# Side-chain substitutions in a nanobody against a glutaredoxin domain-containing protein

The site on this glutaredoxin domain-containing protein posed a mixed chemical problem. A binder had to cover nonpolar side chains and pair with exposed loop backbone, while also complementing a helical surface where acidic residues lay near an arginine. All structures and binding effects described here were predicted by computation, not measured in the laboratory.

Target sequence: MKKVTIYALSTCLWCKKSKKYFEGKKIPFEAVDYDKQDDARQEEMMEEMRGAGCTGSFPFIKIGGACVQGYDPAEFEKLLGEK

Starting nanobody: DVQLVESGGGLVQAGGSLRLSCAASGFDDDYDSYYWGRQAPGKGREWVSGIRGGSGRTAYASSVKGRFTISRDNAKNTLYLQMNNLKPEDTALYYCVKRTFTDDPDTYHVEVIEYWGQGTQVTVSS

Co-folded model of the target and the binder:
Amino acid sequence: MKKVTIYALSTCLWCKKSKKYFEGKKIPFEAVDYDKQDDARQEEMMEEMRGAGCTGSFPFIKIGGACVQGYDPAEFEKLLGEK
Amino acid sequence: DVQLVESGGGLVQAGGSLRLSCAASGFDDDYDSYYWGRQAPGKGREWVSGIRGGSGRTAYASSVKGRFTISRDNAKNTLYLQMNNLKPEDTALYYCVKRTFTDDPDTYHVEVIEYWGQGTQVTVSS
């Protein structure tokens, strides 16, 4: 079972659509709204995003250690199906 | 064009002080956030201190809290880092970064864009 993590902006349409995707598929995920965090937490999140090697964009989504740039249901399905 | 130019680095003995400046040009938006980072030879980049656009709230890495002070002069569009009680471990290339968010219509994401200065060297001798 793969862990799903979403860093989002609370007002971002594509972030909302991504959360809805995982909710609708009944896939557990952790979501953190970057824009609602204090400065220290925001920098930790940015450092993690840079360290993951994918683009700096919201939603920042990790599925089993692989990252996805933005709202991309096809890529979500692909990564969720890998062993 | 966005340009960030750092200055104020140099060689200083342990216990000393330096004040770094970062002059920003291009576009002048008080909503953008700025931070200072540093990178010592052979090490990864380290976030040092930031100042949030809009609110002006500041934050510091634990390694520099109480010794470093970030500030911004909006009239001069210049970011400062006052560094006191410097230690050899503070030796690094110090750079300023501007962070902005771009929400393009018809995209599937909001892009985080960072603009980086070339840096100014700080060397602290023991």
């Amino acid at each position: 079972m793969k862990k799903v993590t979403i860093y989002a902006l609370s007002t971002c349409l594509w972030c909302k659509k991504s959360k809805k995707y995982f909710e609708g598929k009944k896939i557990p995920f952790e979501a953190v709204d970057y824009d609602k965090q204090d400065d220290a937490r925001q920098e930790e999140m940015m450092e993690e995003m840079r360290g993951a090697g994918c683009t700096g964009s919201f939603p920042f989504i990790k599925i089993g250690g692989a990252c996805v740039q933005g709202y991309d249901p096809a890529e979500f399905e692909k990564l969720l199906g890998e062993k | 064009d966005v340009q960030l130019v750092e200055s104020g680095g140099g060689l200083v003995q342990a216990g000393g002080s330096l004040r770094l400046s970062c002059a920003a040009s291009g576009f002048d938006d008080d909503y953008d956030s700025y931070y200072w980072g540093r990178q010592a030879p052979g090490k990864g980049r380290e976030w040092v201190s930031g100042i949030r656009g809009g609110s002006g709230r500041t934050a510091y890495a634990s390694s520099v809290k109480g010794r470093f002070t970030i500030s911004r002069d909006n009239a001069k569009n210049t970011l400062y880092l006052q560094m006191n009680n410097l230690k050899p471990e503070d030796t690094a290339l110090y750079y300023c970064v501007k962070r902005t968010f771009t929400d393009d219509p018809d995209t599937y994401h909001v892009e985080v864009i960072e603009y980086w200065g070339q840096g100014t060297q700080v060397t602290v001798s023991s």

Numbering was sequential along each chain and followed no antibody scheme. In the starting model, binder CDR3 residues Y108, V110 and V112 formed backbone hydrogen bonds with target Y71, F58 and G56, respectively. Binder R52, R99 and E114 formed salt bridges with target D39, E43 and R50, respectively. Each mutant was made from, and compared with, the best design so far, termed the current lead.

## H109R/V110I

With H109R/V110I, the predicted association with the target improved, and this mutant became the current lead. Binder H109 had rested against target S57, whereas the longer arginine also reached Q69 and G70. Binder I110 kept the valine's contacts with target L9, C12 and F58 while adding nonpolar bulk. Either substitution could have outweighed the loss of a hydrogen bond between binder R52 and target Q42.

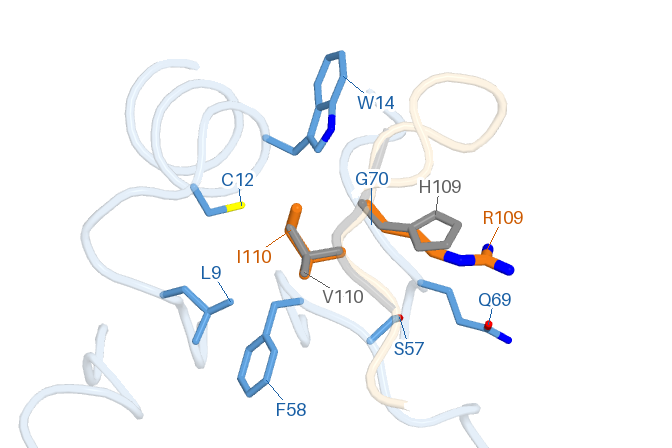
H109R/V110I near target L9, C12, S57 and Q69, with old side chains in gray, new ones in orange and target residues in blue. Here and below, any dashes link polar atoms that lie close in one sampled model; some don't hold up in repeat predictions, and the text doesn't count them.

## R52G/Y108V

After R52G/Y108V, the binder showed a large loss in predicted affinity. Glycine removed the CDR2 charge that had paired with target D39, and valine replaced the ring lying against target W14 and Y71. No reliable binding pose emerged, and the two effects could not be separated.

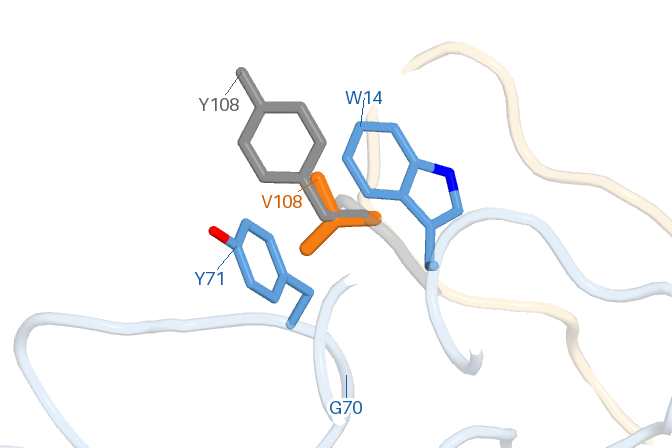
Y108V beside target W14, G70 and Y71.

## R109Q/E114K

When R109Q/E114K was modeled, the complex was strongly destabilized. Binder R109 had contacted target S57, Q69 and G70, and E114 had paired with target R50. Lysine probably turned that attraction into repulsion, although the mutant's geometry was uncertain and the glutamine may also have contributed.

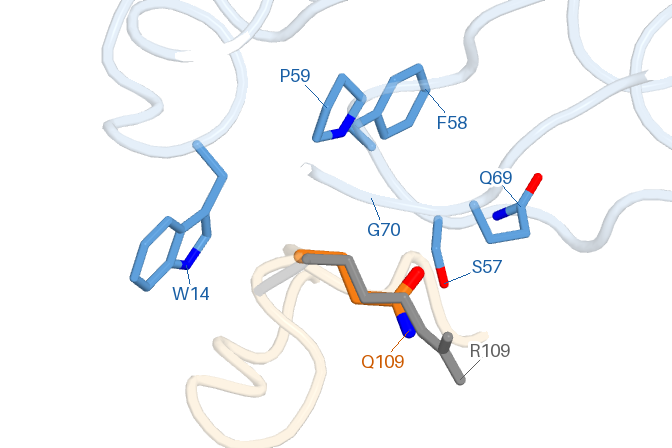
R109Q beside target S57, Q69 and G70.

## Y108S/I110R

The Y108S/I110R mutant was predicted to bind far less strongly than the current lead and could not be placed reliably. Serine offered little to cover target W14 and Y71, while arginine brought a bulky charge to the position that had met target L9 and C12. Both plausibly disrupted nonpolar packing.

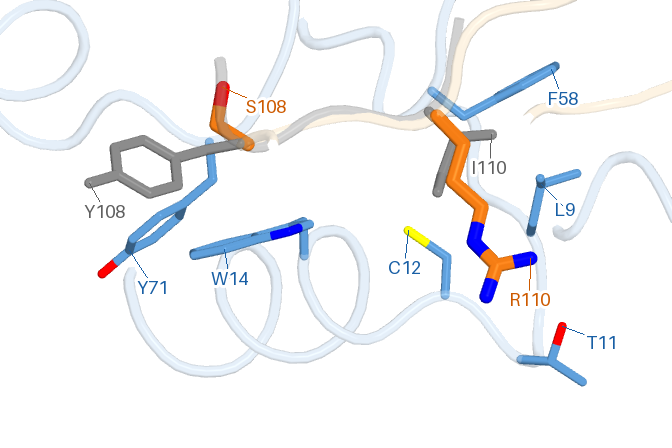
Y108S/I110R with target L9, C12, W14, F58 and Y71.

## R109F

With R109F, the computed association deteriorated, and the binding pose was left unresolved. A rigid nonpolar ring may have suited target S57, Q69 and G70 less well than the flexible, polar-tipped arginine that had lain along them.

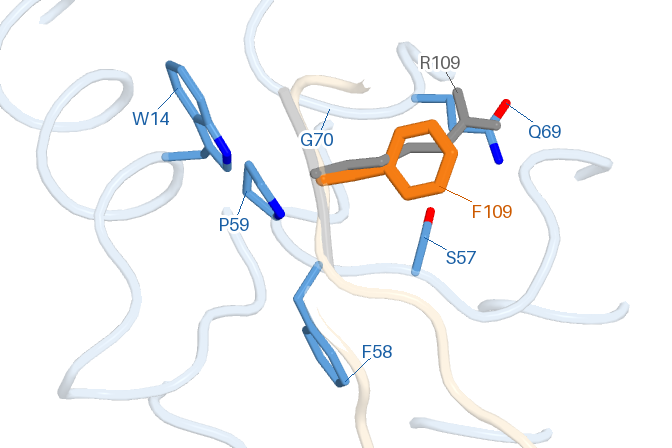
R109F near target S57, F58, Q69 and G70.

## R109L/V112D

After R109L/V112D, predicted affinity fell far below that of the current lead, with no dependable pose. Binder V112 had sat against target M46, G56 and F58, where burying an aspartate would probably carry a high desolvation cost. Leucine also removed the polar end of binder R109, so neither substitution could be blamed alone.

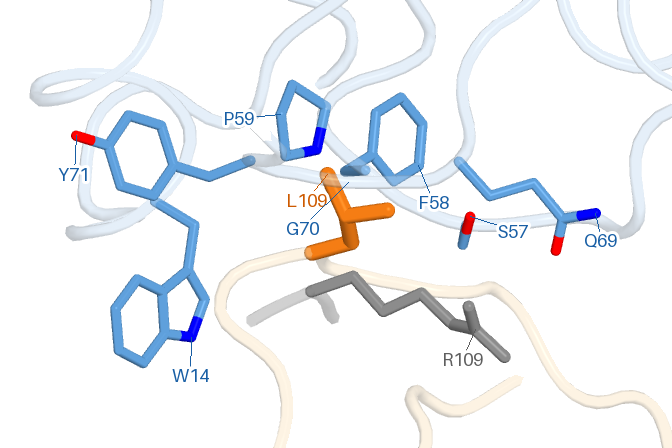
R109L, laid onto the earlier design's pose, near target S57, Q69 and G70.

## I110L

When I110L was modeled, the complex was destabilized. Leucine matched isoleucine in size and nonpolar character, suggesting that the fit against target L9 and C12 depended on shape. Beta branching may also have favored the extended backbone that paired with target F58, though no trustworthy pose was available to confirm this.

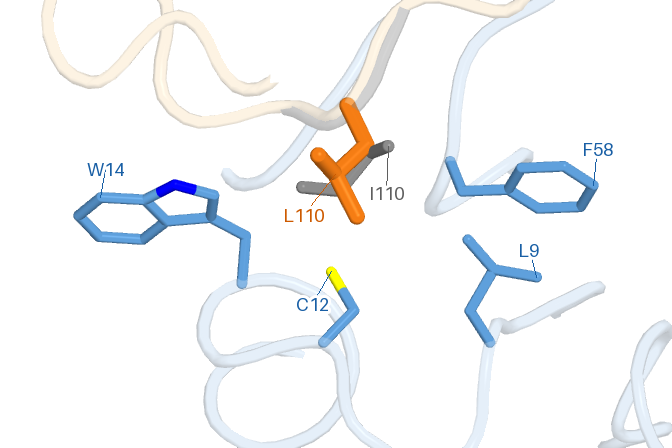
I110L among target L9, C12, W14 and F58.

## I110N

The I110N mutant was expected to bind much less strongly than the current lead, and its placement was uncertain. Asparagine, like leucine, lacked a beta branch, and it also presented a polar amide to target L9 and C12. That added mismatch could explain the larger loss.

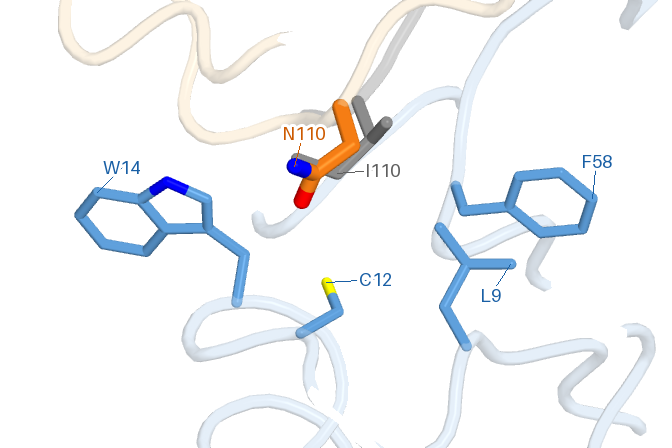
I110N among target L9, C12, W14 and F58.

## Y108E/E111V

With Y108E/E111V, the modeled association improved, and both substitutions were carried forward. Binder E108 still lay against target W14 and Y71 and kept the backbone bond to Y71, so an aromatic ring was apparently dispensable. Binder V111, like the glutamate before it, only grazed target G56 and S57.

Nearby, binder P105 gained contact with target W14, and binder R109 exchanged its packing against target Q69 and G70 for hydrogen bonds to T55 and S57. The benefit may have come from this adjustment of the loop, but could not be assigned to either substitution.

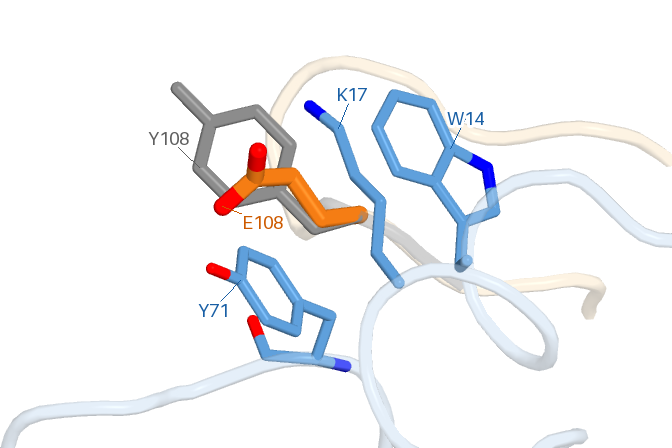
Y108E beside target W14, K17 and Y71.

## E108R/R109V

After E108R/R109V, the binder lost predicted affinity relative to the current lead. Binder R108 preserved the contacts with target W14 and Y71. Valine touched target S57, F58 and G70 but could not replace arginine's hydrogen bonds to T55, S57 and Q69. Binder P105 and I110 also disengaged from target W14, and V112 lost its backbone bond to target G56, suggesting a wider loosening of CDR3.

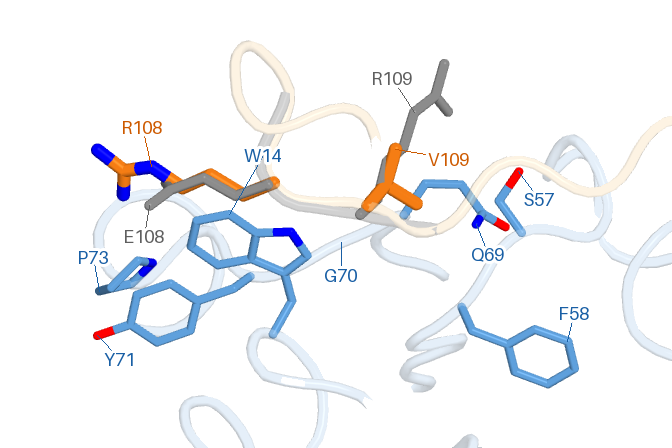
E108R/R109V with target W14, S57, Q69 and Y71.

## V111M

When V111M was modeled, the stability of the complex was essentially unaffected, and valine was retained. Both side chains merely brushed target G56 and S57, which probably left methionine's extra length with little to do. A hydrogen bond from binder R109 to target T55 disappeared without evident cost.

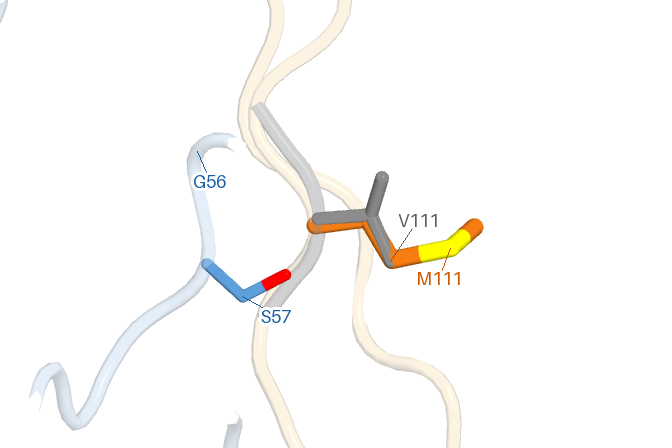
V111M beside target G56 and S57.

## R99D

The R99D mutant was predicted to bind far more weakly than the current lead and gave no reliable pose. Binder R99 had formed a hydrogen bond with target Y34, a salt bridge with E43 and a packing contact with M46. Aspartate removed a positive charge near target R50, but any relief was presumably outweighed by its short reach and repulsion from target E43.

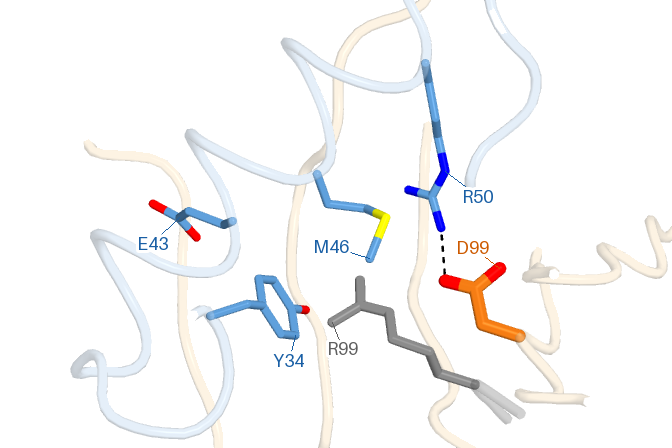
R99D with target Y34, E43, M46 and R50.

## S33K

With S33K, the predicted association improved, making this mutant the current lead. The CDR1 serine had made no persistent contact, whereas lysine formed salt bridges with target D39 and E43 and a hydrogen bond with Q42. Binder Y31 also settled against target D35. A long cationic side chain appeared well matched to this acidic helix face.

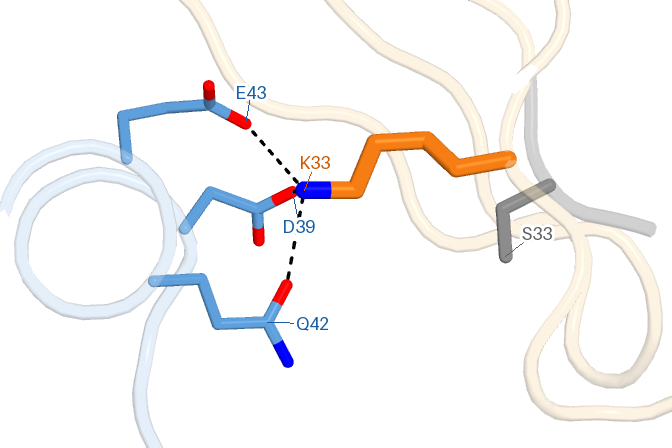
S33K with target D39, Q42 and E43.

## E108G/E114L

After E108G/E114L, computed affinity dropped sharply. Glycine kept the backbone bond to target Y71 but lost the packing against W14 and Y71, along with a salt bridge that binder E108 made to target K17 in the current lead. Leucine gave up the pairing with target R50. Binder K33 and R99 both lost their bridges to target E43, although R99 gained a hydrogen bond to target Q42. The penalty thus seemed to involve several parts of the interface.

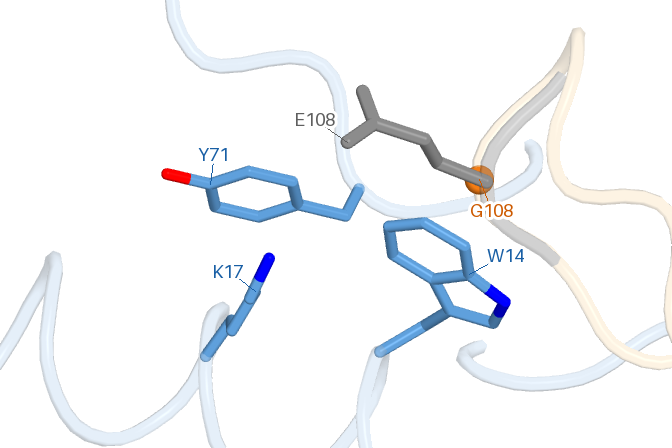
E108G beside target W14, K17 and Y71.

## R109Y

When R109Y was modeled, the complex was greatly destabilized. Tyrosine lay against target S57, Q69 and G70 and formed a hydrogen bond to Q69 in place of arginine's bond to S57. However, binder D103, P105 and I110 all lost their contacts with target W14. Accommodating the ring may have shifted the loop, so that local gains came at a greater cost elsewhere.

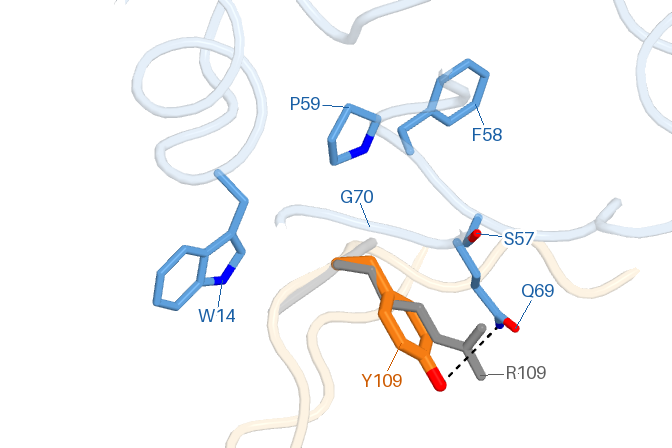
R109Y near target W14, S57, Q69 and G70.

## P105L/I110S

The P105L/I110S mutant was computed to bind less strongly than the current lead. Binder L105 still touched target W14, while binder D103 switched from hydrogen bonding to packing against that ring. Serine retained the backbone bond to target F58 but lost isoleucine's contacts with L9, C12 and W14. This was the likelier cause, although it was not tested alone.

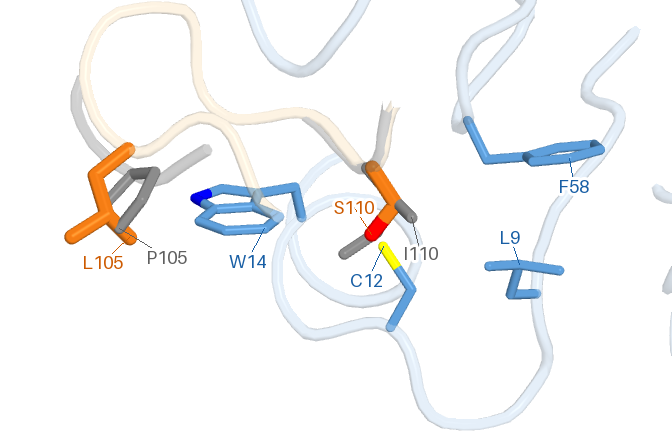
P105L/I110S with target L9, C12, W14 and F58.

## D29S/I113T

With D29S/I113T, the modeled association improved, and the pair was kept. Neither binder position 29 in CDR1 nor 113 in CDR3 engaged the target consistently before or after substitution. The contacts therefore did not explain the gain.

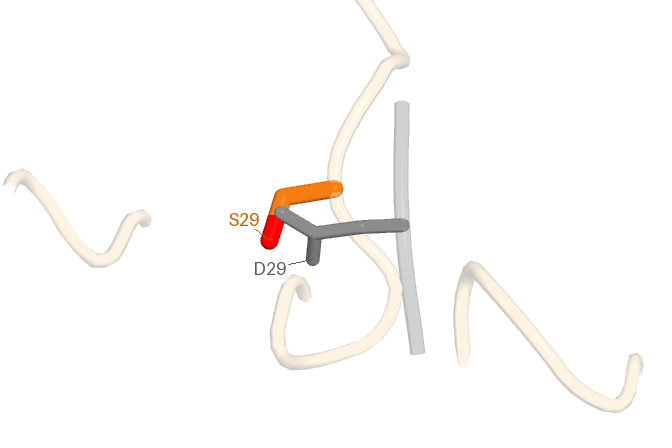
D29S, with no target residue close enough to be drawn.

## P105Y/E114D

After P105Y/E114D, the binder showed a loss in expected affinity relative to the current lead. Tyrosine maintained contact with target W14, and aspartate still paired with target R50. However, the hydrogen bonds from binder R99 to target Y34 and from binder D103 to target W14 were lost. The larger ring, the shorter acid or both may have displaced neighboring parts of CDR3.

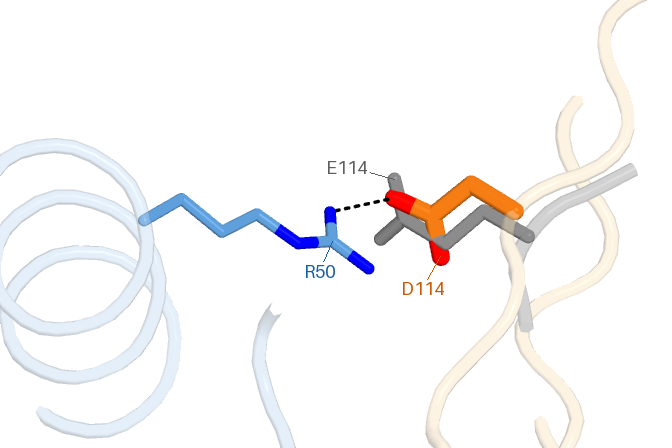
E114D beside target R50.

## The final design

The best design overall carried D29S/S33K/Y108E/H109R/V110I/E111V/I113T. It was predicted to bind far better than the starting nanobody, and its interface was modeled with moderate confidence.

Final sequence: DVQLVESGGGLVQAGGSLRLSCAASGFDSDYDKYYWGRQAPGKGREWVSGIRGGSGRTAYASSVKGRFTISRDNAKNTLYLQMNNLKPEDTALYYCVKRTFTDDPDTERIVVTEYWGQGTQVTVSS

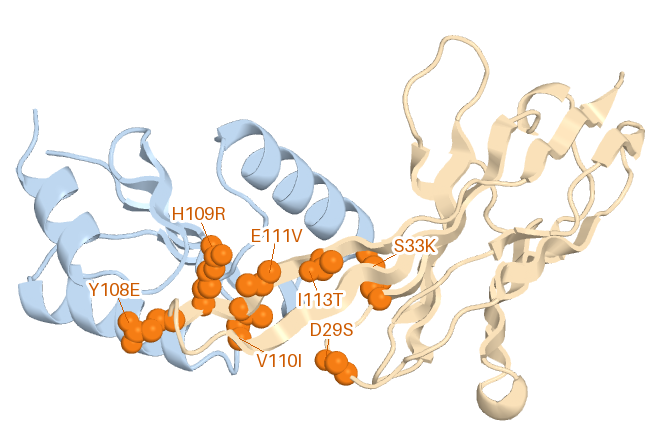
The whole final complex, with the target in pale blue, the binder in pale orange and side chains that differ from the start as orange spheres.

## What the predictions favored

The predictions favored a CDR3 whose backbone at positions 108, 110 and 112 paired with target Y71, F58 and G56. Beta-branched nonpolar residues suited the latter two positions, with binder I110 against target L9, C12 and W14, and binder V112 against target M46 and F58. Binder position 108 appeared to need enough side chain to cover target W14 and Y71, which glutamate or tyrosine supplied. Arginine was preferred at binder position 109, beside target S57, whereas position 111 accepted valine or methionine.

On the helical surface, the models favored complementary charges with long reach: binder K33 and R52 toward target D39, binder K33 and R99 toward target E43, and binder E114 toward target R50.

Single substitutions in the binder argued against aspartate at 99, aromatic rings at 109, and leucine or asparagine at 110. Paired substitutions argued less directly against small residues at 108, serine or arginine at 110, aspartate at 112, and replacement of R52, P105 or E114.